Student: How does a binder grip a site where arginines and glycine-containing loops surround an exposed strand and a few hydrophobic side chains? The target is octanoyltransferase from Christiangramia forsetii.

Its sequence: MNKEVEVRNLGIKDYKETWDYQENIFKETVDLKIKNRREGTEIPTRNYFLFVEHPHVYTLGKSGDAENLLISEKELKAKNATFYKINRGGDITYHGPGQIVGYPILDLDNFFTDIHKYLRLLEEAVILTLSEYGLKSERSPGETGVWLDVGTPFARKICAMGVRASRWVTMHGFALNVNADLGYFDNIIPCGIKGKAVTSLNVELGQKEINLEEVQEKLLKHFQELFQAELKYQ

The starting minibinder, 74 residues long: MTKDEKELVEIVEKVKNAPIGDNELIKELFKVLSKFDDKKDFDVDVIIPDSQFKLELSEDLEKLVKEFKKEEKQ

Predicted complex (target, then binder):
Amino acid sequence: MNKEVEVRNLGIKDYKETWDYQENIFKETVDLKIKNRREGTEIPTRNYFLFVEHPHVYTLGKSGDAENLLISEKELKAKNATFYKINRGGDITYHGPGQIVGYPILDLDNFFTDIHKYLRLLEEAVILTLSEYGLKSERSPGETGVWLDVGTPFARKICAMGVRASRWVTMHGFALNVNADLGYFDNIIPCGIKGKAVTSLNVELGQKEINLEEVQEKLLKHFQELFQAELKYQ
Amino acid sequence: MTKDEKELVEIVEKVKNAPIGDNELIKELFKVLSKFDDKKDFDVDVIIPDSQFKLELSEDLEKLVKEFKKEEKQ
């Protein structure tokens, strides 16, 4: 069981290029597991944690309705935004500068074989990170992600999560709003449910800009503790 | 259908009808799927939507099951 997780910070990277990058790692890992089974070998699989920011993009997940994007292709171009239909779970969402996107590409056979626990621990890592800034956050029953003021009219999402798994290998992950331009969310009906609000860490703290690298470091520390992982950088 | 193909069809139907978070069925599904490694040109996914905590099966897995059921009718 390999508990080593290679951390890669991709900086600002195009969504489609990053998706292809994930797919290559994901398929390589799955193919190694199939080869080990066929040949009776035990070559250890590797685990990765990608951090990235994307240029403005709207993505429509597998269960989504394209009508939840409220603007035309002309308006997308005017906002320097792109659109992709993709193979993650969920409906439409937004990524853009100031949002930390985390893509853990793990072989869960190295940790625990439980998709429910996986998502709960990712949520926990984010919740613990936000608590270091004095921001109380929580899970919302029946939903994924990290929320504030659940059960009130002011409930708002700060971190979205959607994953895909095959043979216990994961891809996709989470998007945490740190310095996000929340106006871009006005162009979608998030999760297909009107009136769902979003927020961002800088807004909640009343600050102009939060250091993204600092948030990433705190997030990785909590991830490492929760997964009992050994982080390796580069 | 072969014994393994029947087993896959049965576990896929169980997963489709299971409560959210039934991880033992997912474990069984992946165990059964490993018997079909010679079909590696398809991806078999469990997809968890970012807006709802539920399981969705990939289109490739559903197509495979449909193909097996079609063979049985012959």
């Amino acid at each position: 069981m390999n508990k080593e997780v290679e951390v890669r910070n991709l900086g600002i990277k195009d969504y489609k290029e990053t998706w292809d990058y994930q797919e290559n790692i994901f398929k390589e890992t799955v193919d190694l597991k199939i080869k080990n089974r066929r040949e009776g070998t035990e070559i250890p699989t590797r685990n990765y944690f990608l951090f990235v920011e994307h240029p403005h993009v709207y993505t429509l997940g597998k269960s989504g309705d394209a009508e939840n994007l409220l603007i035309s292709e002309k308006e997308l171009k005017a906002k320097n935004a792109t659109f992709y239909k993709i193979n993650r779970g969920g409906d439409i969402t937004y990524h853009g500068p100031g949002q930390i996107v985390g893509y853990p590409i793990l072989d869960l056979d190295n940790f625990f074989t439980d998709i429910h626990k996986y998502l709960r621990l990712l949520e926990e890592a984010v919740i613990l990170t936000l608590s270091e800034y004095g921001l109380k956050s929580e899970r919302s029953p029946g939903e994924t992600g990290v929320w504030l003021d659940v059960g009130t009219p002011f409930a708002r999402k700060i971190c979205a999560m959607g994953v895909r798994a095959s043979r216990w290998v994961t891809m996709h992950g989470f998007a945490l709003n740190v310095n996000a331009d929340l106006g871009y969310f006005d162009n979608i009906i998030p999760c297909g449910i009107k009136g769902k609000a979003v927020t961002s860490l800088n807004v909640e703290l009343g600050q102009k800009e939060i250091n993204l690298e600092e948030v990433q470091e705190k997030l990785l520390k909590h991830f490492q503790e929760l997964f009992q992982a050994e982080l390796k950088y580069q | 259908m072969t014994k393994d193909e029947k087993e896959l069809v049965e576990i896929v139907e169980k997963v489709k009808n299971a409560p959210i978070g039934d991880n033992e069925l997912i474990k069984e599904l992946f165990k059964v799927l490993s018997k079909f490694d010679d079909k590696k040109d398809f991806d078999v996914d469990v997809i968890i939507p970012d807006s709802q905590f539920k399981l969705e099966l990939s289109e490739d897995l559903e197509k495979l099951v449909k193909e097996f059921k079609k063979e049985e009718k012959q």

Tutor: It has to balance charge, backbone pairing and packing. All structures and binding effects here are computed, not measured.

Student: The first step is K27W with D37E. The binder's helical Lys27 rests on target Thr113 and Trp168, and its loop residue Asp37 forms salt bridges with target Arg37 and Arg167. What happens?

Tutor: The predicted effect is negative, so the start remains the current lead. Trp27 adds hydrogen bonds to target Thr113, but Glu37 loses target Arg167 and Ile34. The longer acid may fit poorly, though either mutation could be responsible.

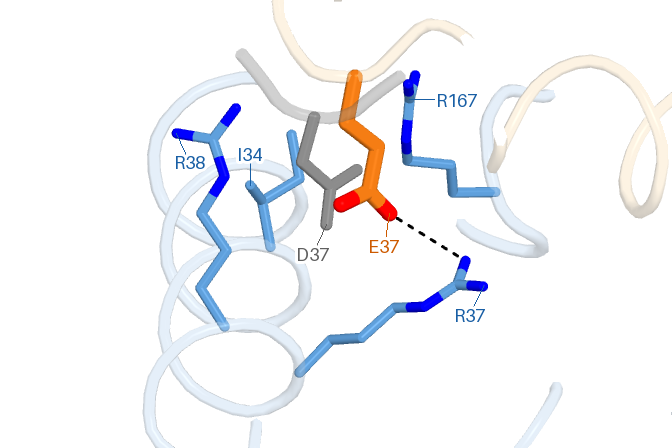
D37E beside target Ile34, Arg37, Arg38 and Arg167, with the old side chain gray, the new one orange and target residues blue. Only one of the repeated predictions is pictured each time, with dashes for its possible hydrogen bonds; the discussion ignores those that don't recur across predictions.

Student: What about F30E and S34Y in the second helix? Phe30 lies against target Ser166, Arg167 and Trp168, and Ser34 against target Arg37.

Tutor: This design is predicted to bind worse and is dropped. Glu30 hydrogen-bonds to the backbone of target Arg167, and Tyr34 touches both arginines. The tyrosine may crowd binder Asp37, which loses a salt bridge.

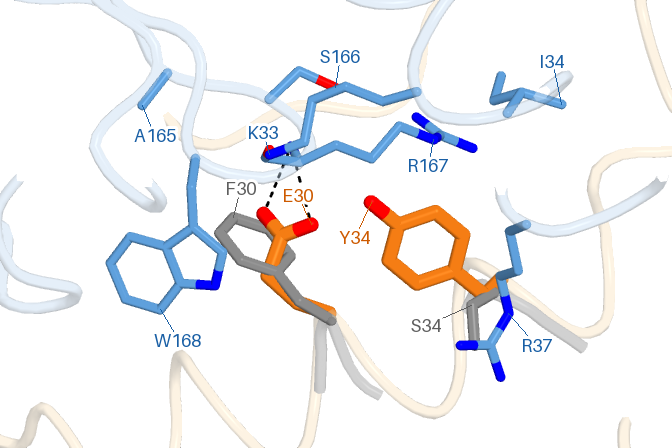
F30E and S34Y near target Arg37, Ser166, Arg167 and Trp168.

Student: Next come I47V, P49S and F53V, in the binder's strands. Ile47 touches target Lys62, Pro49 touches target Gly89, and Phe53 packs broadly around target His116, Leu119 and Thr144.

Tutor: Together they are expected to enhance affinity, and this becomes the current lead. Val47 also reaches target Arg88 and Gly89, Ser49 keeps proline's contact, and Val53 only grazes target His116. Perhaps the strand settles better without proline, offsetting the lost aromatic packing.

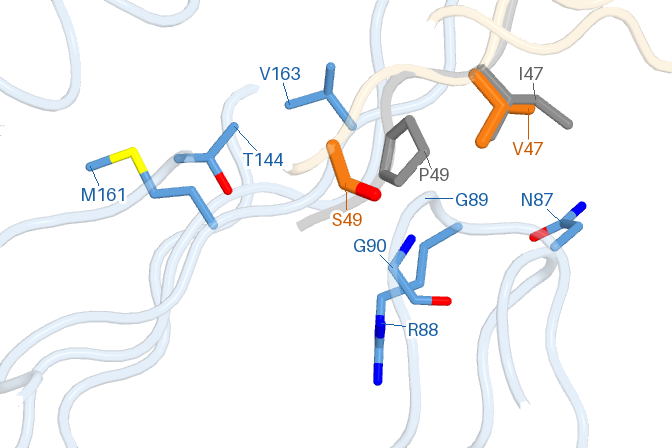
I47V and P49S near target Arg88, Gly89 and Gly90.

Student: And A18S with the reversions V47I and S49P? Loop residue Ala18 has no lasting target contact, while Val47 and Ser49 both meet target Gly89.

Tutor: They are predicted to destabilize the complex and are discarded. Ser18 stays uninvolved, Ile47 lacks valine's contacts with target Lys62 and Arg88, and binder Ile48 loses its backbone bond to target Val163. That suggests Val47, Ser49 or both contribute to the previous gain.

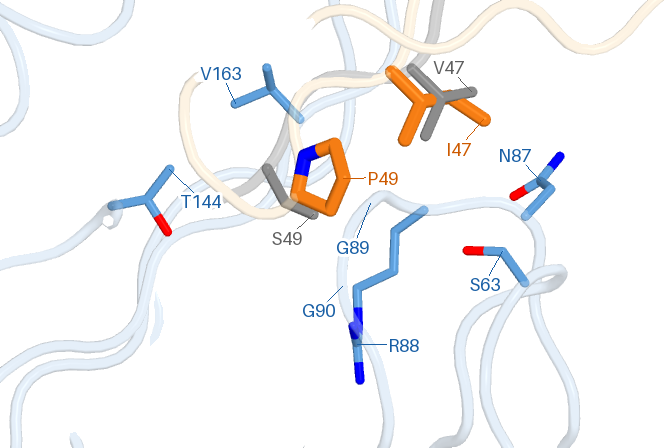
S49P and V47I near target Arg88, Gly89, Thr144 and Val163.

Student: What of the helix mutations N23D and D60E? Asn23 bonds to the backbone of target Thr113 and Ile115, and Asp60 is off the interface.

Tutor: Predicted binding hardly changes, so the current lead stays. Glu60 makes no steady contact. Asp23 gains hydrogen bonds to target His116, possibly offset by repulsion from target Asp114.

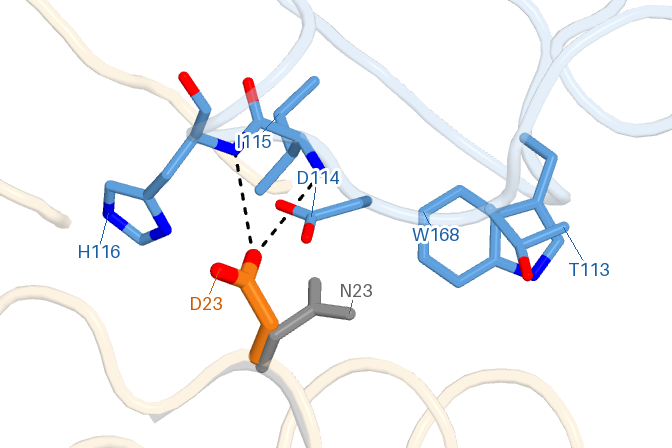
N23D near target Thr113, Asp114, Ile115 and His116.

Student: Then D50G and E56I? Loop residue Asp50 sits near target Glu143, and Glu56, in the second strand, forms a salt bridge with target Lys62.

Tutor: The predicted effect is positive, and both carry forward. Gly50 keeps a backbone bond to target Thr144, while Ile56 lies against target Lys62 and Asn87. Removing repulsion between two acids plausibly helps, and packing may compensate for the salt bridge.

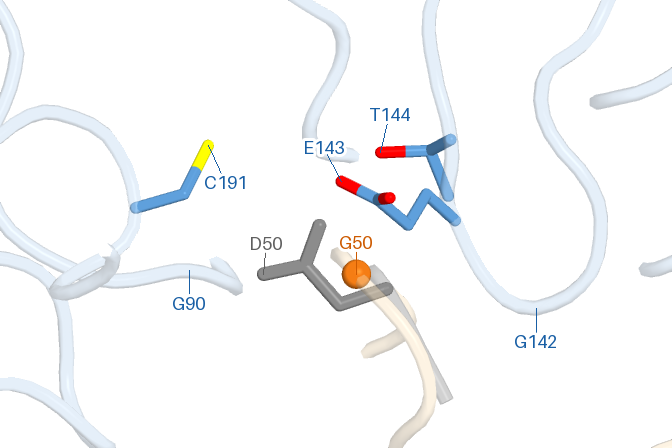
D50G near target Gly142, Glu143 and Thr144.

Student: How about E28K, D38G and F42Y? Helical Glu28 has no steady target partner, and loop residues Asp38 and Phe42 just brush target Arg38 and Arg167, respectively.

Tutor: Expected affinity is about the same, and none is kept. Tyr42 bonds to target Arg167 through its backbone, Gly38 skims target Ile34, and Lys28 stays clear. These side chains seem peripheral.

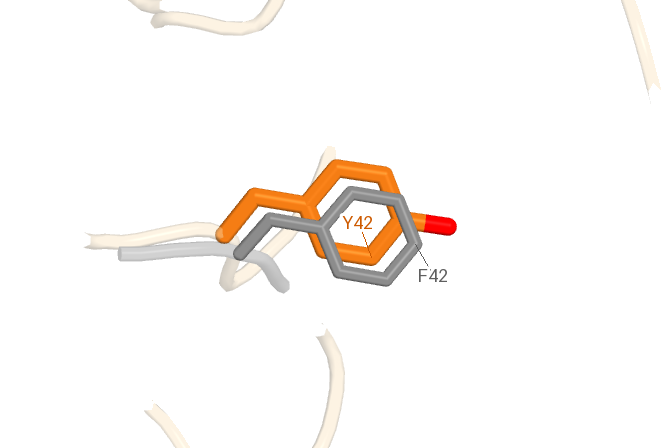
F42Y, with no target residue near enough to draw.

Student: And G21Y, F30L and V47D? The backbone of loop residue Gly21 bonds to target His116, Phe30 covers target Ser166 through Trp168, and Val47 now touches target Arg88, Gly89 and Arg164.

Tutor: The predicted effect is neutral, leaving the current lead in place. Leu30 retains only target Trp168, while Tyr21 hydrogen-bonds to target Asp114 and Asp47 to target Gly90. New polar contacts may balance lost packing.

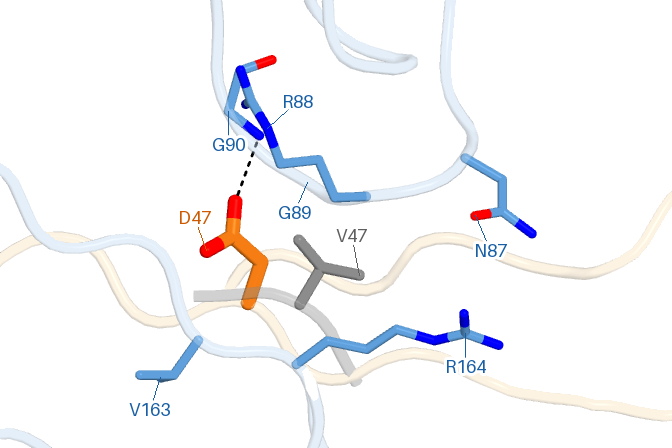
V47D near target Arg88, Gly89, Gly90 and Arg164.

Student: What do K27E and D43N do? Lys27 still rests on target Thr113 and Trp168, and loop residue Asp43 bonds to target Ser166 and pairs with target Arg167.

Tutor: Modelled binding is essentially unchanged, so neither is adopted. Glu27 keeps the tryptophan contact, and Asn43 hydrogen-bonds to both former partners, suggesting that its charge is dispensable.

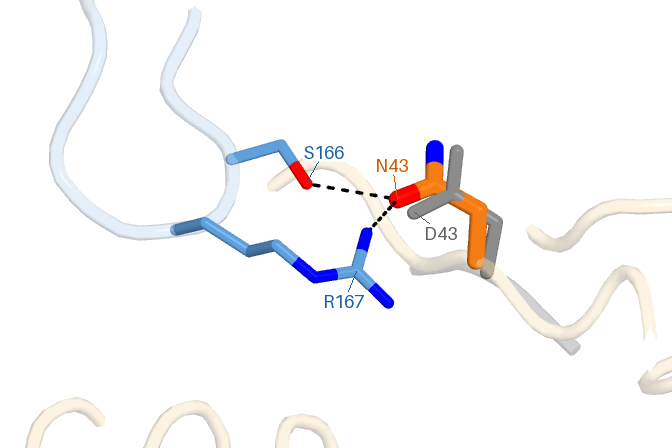
D43N beside target Ser166 and Arg167.

Student: Next are D37Y and I48F. Asp37 bridges target Arg37 and Arg167, while Ile48, in the first strand, nestles against target Ile115 and His116.

Tutor: The pair is expected to reduce affinity sharply and is rejected. Tyr37 touches both arginines but cannot form salt bridges, and Phe48 trades target Ile115 for Leu119. Lost charge pairing, an ill-fitting ring or both could explain it.

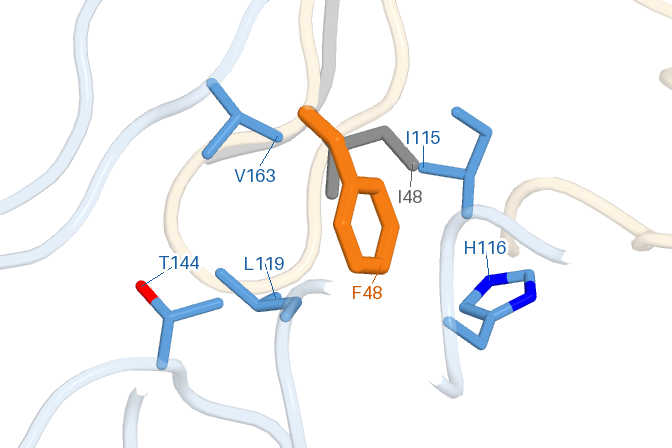
I48F among target Ile115, His116, Leu119 and Val163.

Student: What about V44L and V53S in the strands? Val44 makes a backbone bond to target Ser166, and Val53 lightly touches target His116.

Tutor: This design is predicted to bind far worse, so the current lead stands. The binder shifts, with the Leu44 backbone bonding to target Arg167 instead and Ser53 making only glancing contacts. Valine favors strand conformations, so losing two may disturb the alignment.

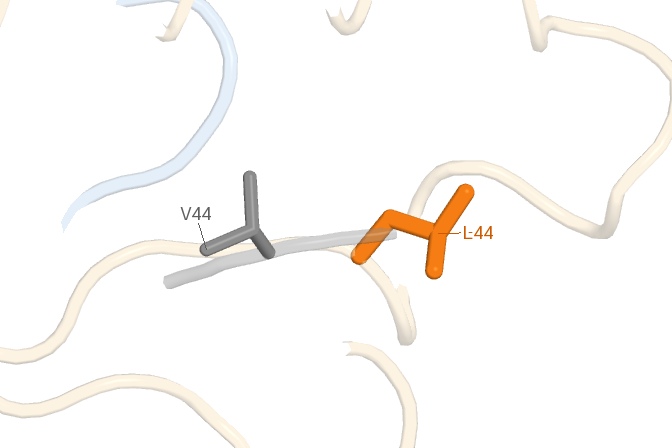
V44L, with no target residue close enough to show.

Student: And D45S with S49E, in the first strand? Asp45 forms a salt bridge with target Arg164, and Ser49 bonds to the backbone of target Gly90 and Met161.

Tutor: They are predicted to stabilize the complex and join the current lead. Ser45 hydrogen-bonds to target Arg164, while Glu49 bonds to target Gly90 and also Ser63. Glutamate's reach may help, even though binder Ile48 loses its backbone bond to target Val163, but the two mutations are not separated.

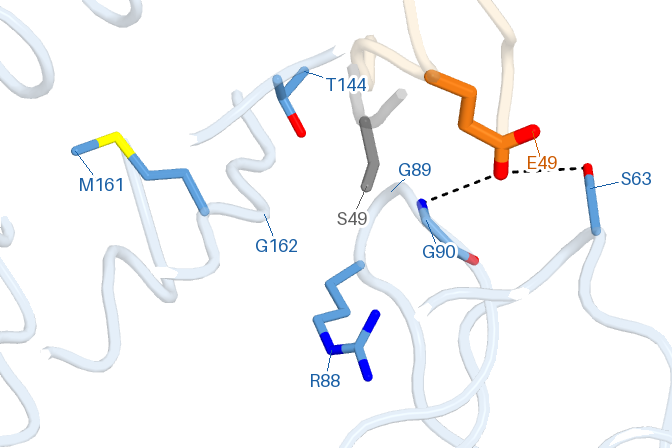
S49E near target Ser63, Gly89 and Gly90.

Student: How do I20M and K69E fare? Loop residue Ile20 leans on target His116, and helical Lys69 has no stable target contact.

Tutor: No real change in affinity is predicted, and neither is retained. Met20 replaces that packing with a backbone hydrogen bond, perhaps an even trade, and Glu69 remains uninvolved.

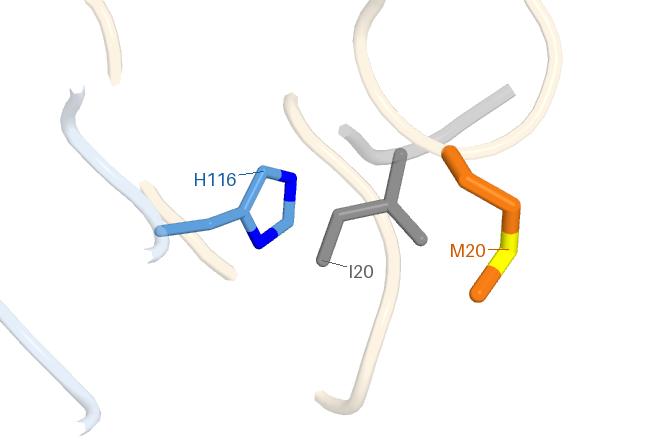
I20M beside target His116.

Student: What if N23D and F42Y come with K54S? Asn23 contacts target Thr113 and Asp114, Phe42 grazes target Arg167, and strand residue Lys54 has no steady target partner.

Tutor: Predicted binding stays level, so these are left out. Asp23 again combines new hydrogen bonds with likely repulsion from target Asp114, while Tyr42 and Ser54 scarcely meet the target.

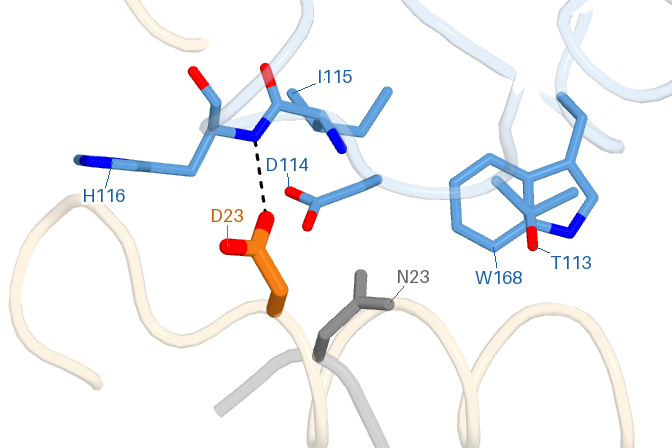
N23D near target Asp114, Ile115 and His116.

Student: Which design is best overall?

Tutor: The one carrying D45S, I47V, P49E, D50G, F53V and E56I. It is predicted to bind far better than the start, with a confidently modelled interface.

Its sequence: MTKDEKELVEIVEKVKNAPIGDNELIKELFKVLSKFDDKKDFDVSVVIEGSQVKLILSEDLEKLVKEFKKEEKQ

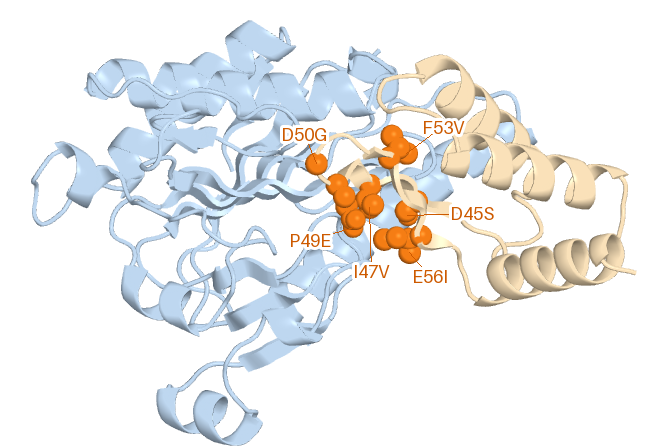
The final complex, with the target pale blue, the binder pale orange and side chains that differ from the start as orange spheres.

Student: So what does this target want from a binder?

Tutor: The predictions favor a strand whose backbone, at Val44 and Val46, bonds to target Ser166 and Ala165, with Ile48 against target Ile115 and Leu119. On the binder's helix, Ile26, Lys27 and Phe30 cover target Trp168, and nearby the short acid Asp37 pairs with target Arg37 and Arg167.

They also favor a small polar residue at binder position 45, valine at 47 and 53, a hydrogen-bonding side chain rather than proline at 49, glycine rather than an acid at 50, and a hydrophobic residue at 56. They disfavor combinations that enlarge positions 34, 37, 44 or 48, or put an acid at 30 or serine at 53. Because the mutations come in groups, each single-position preference remains an inference.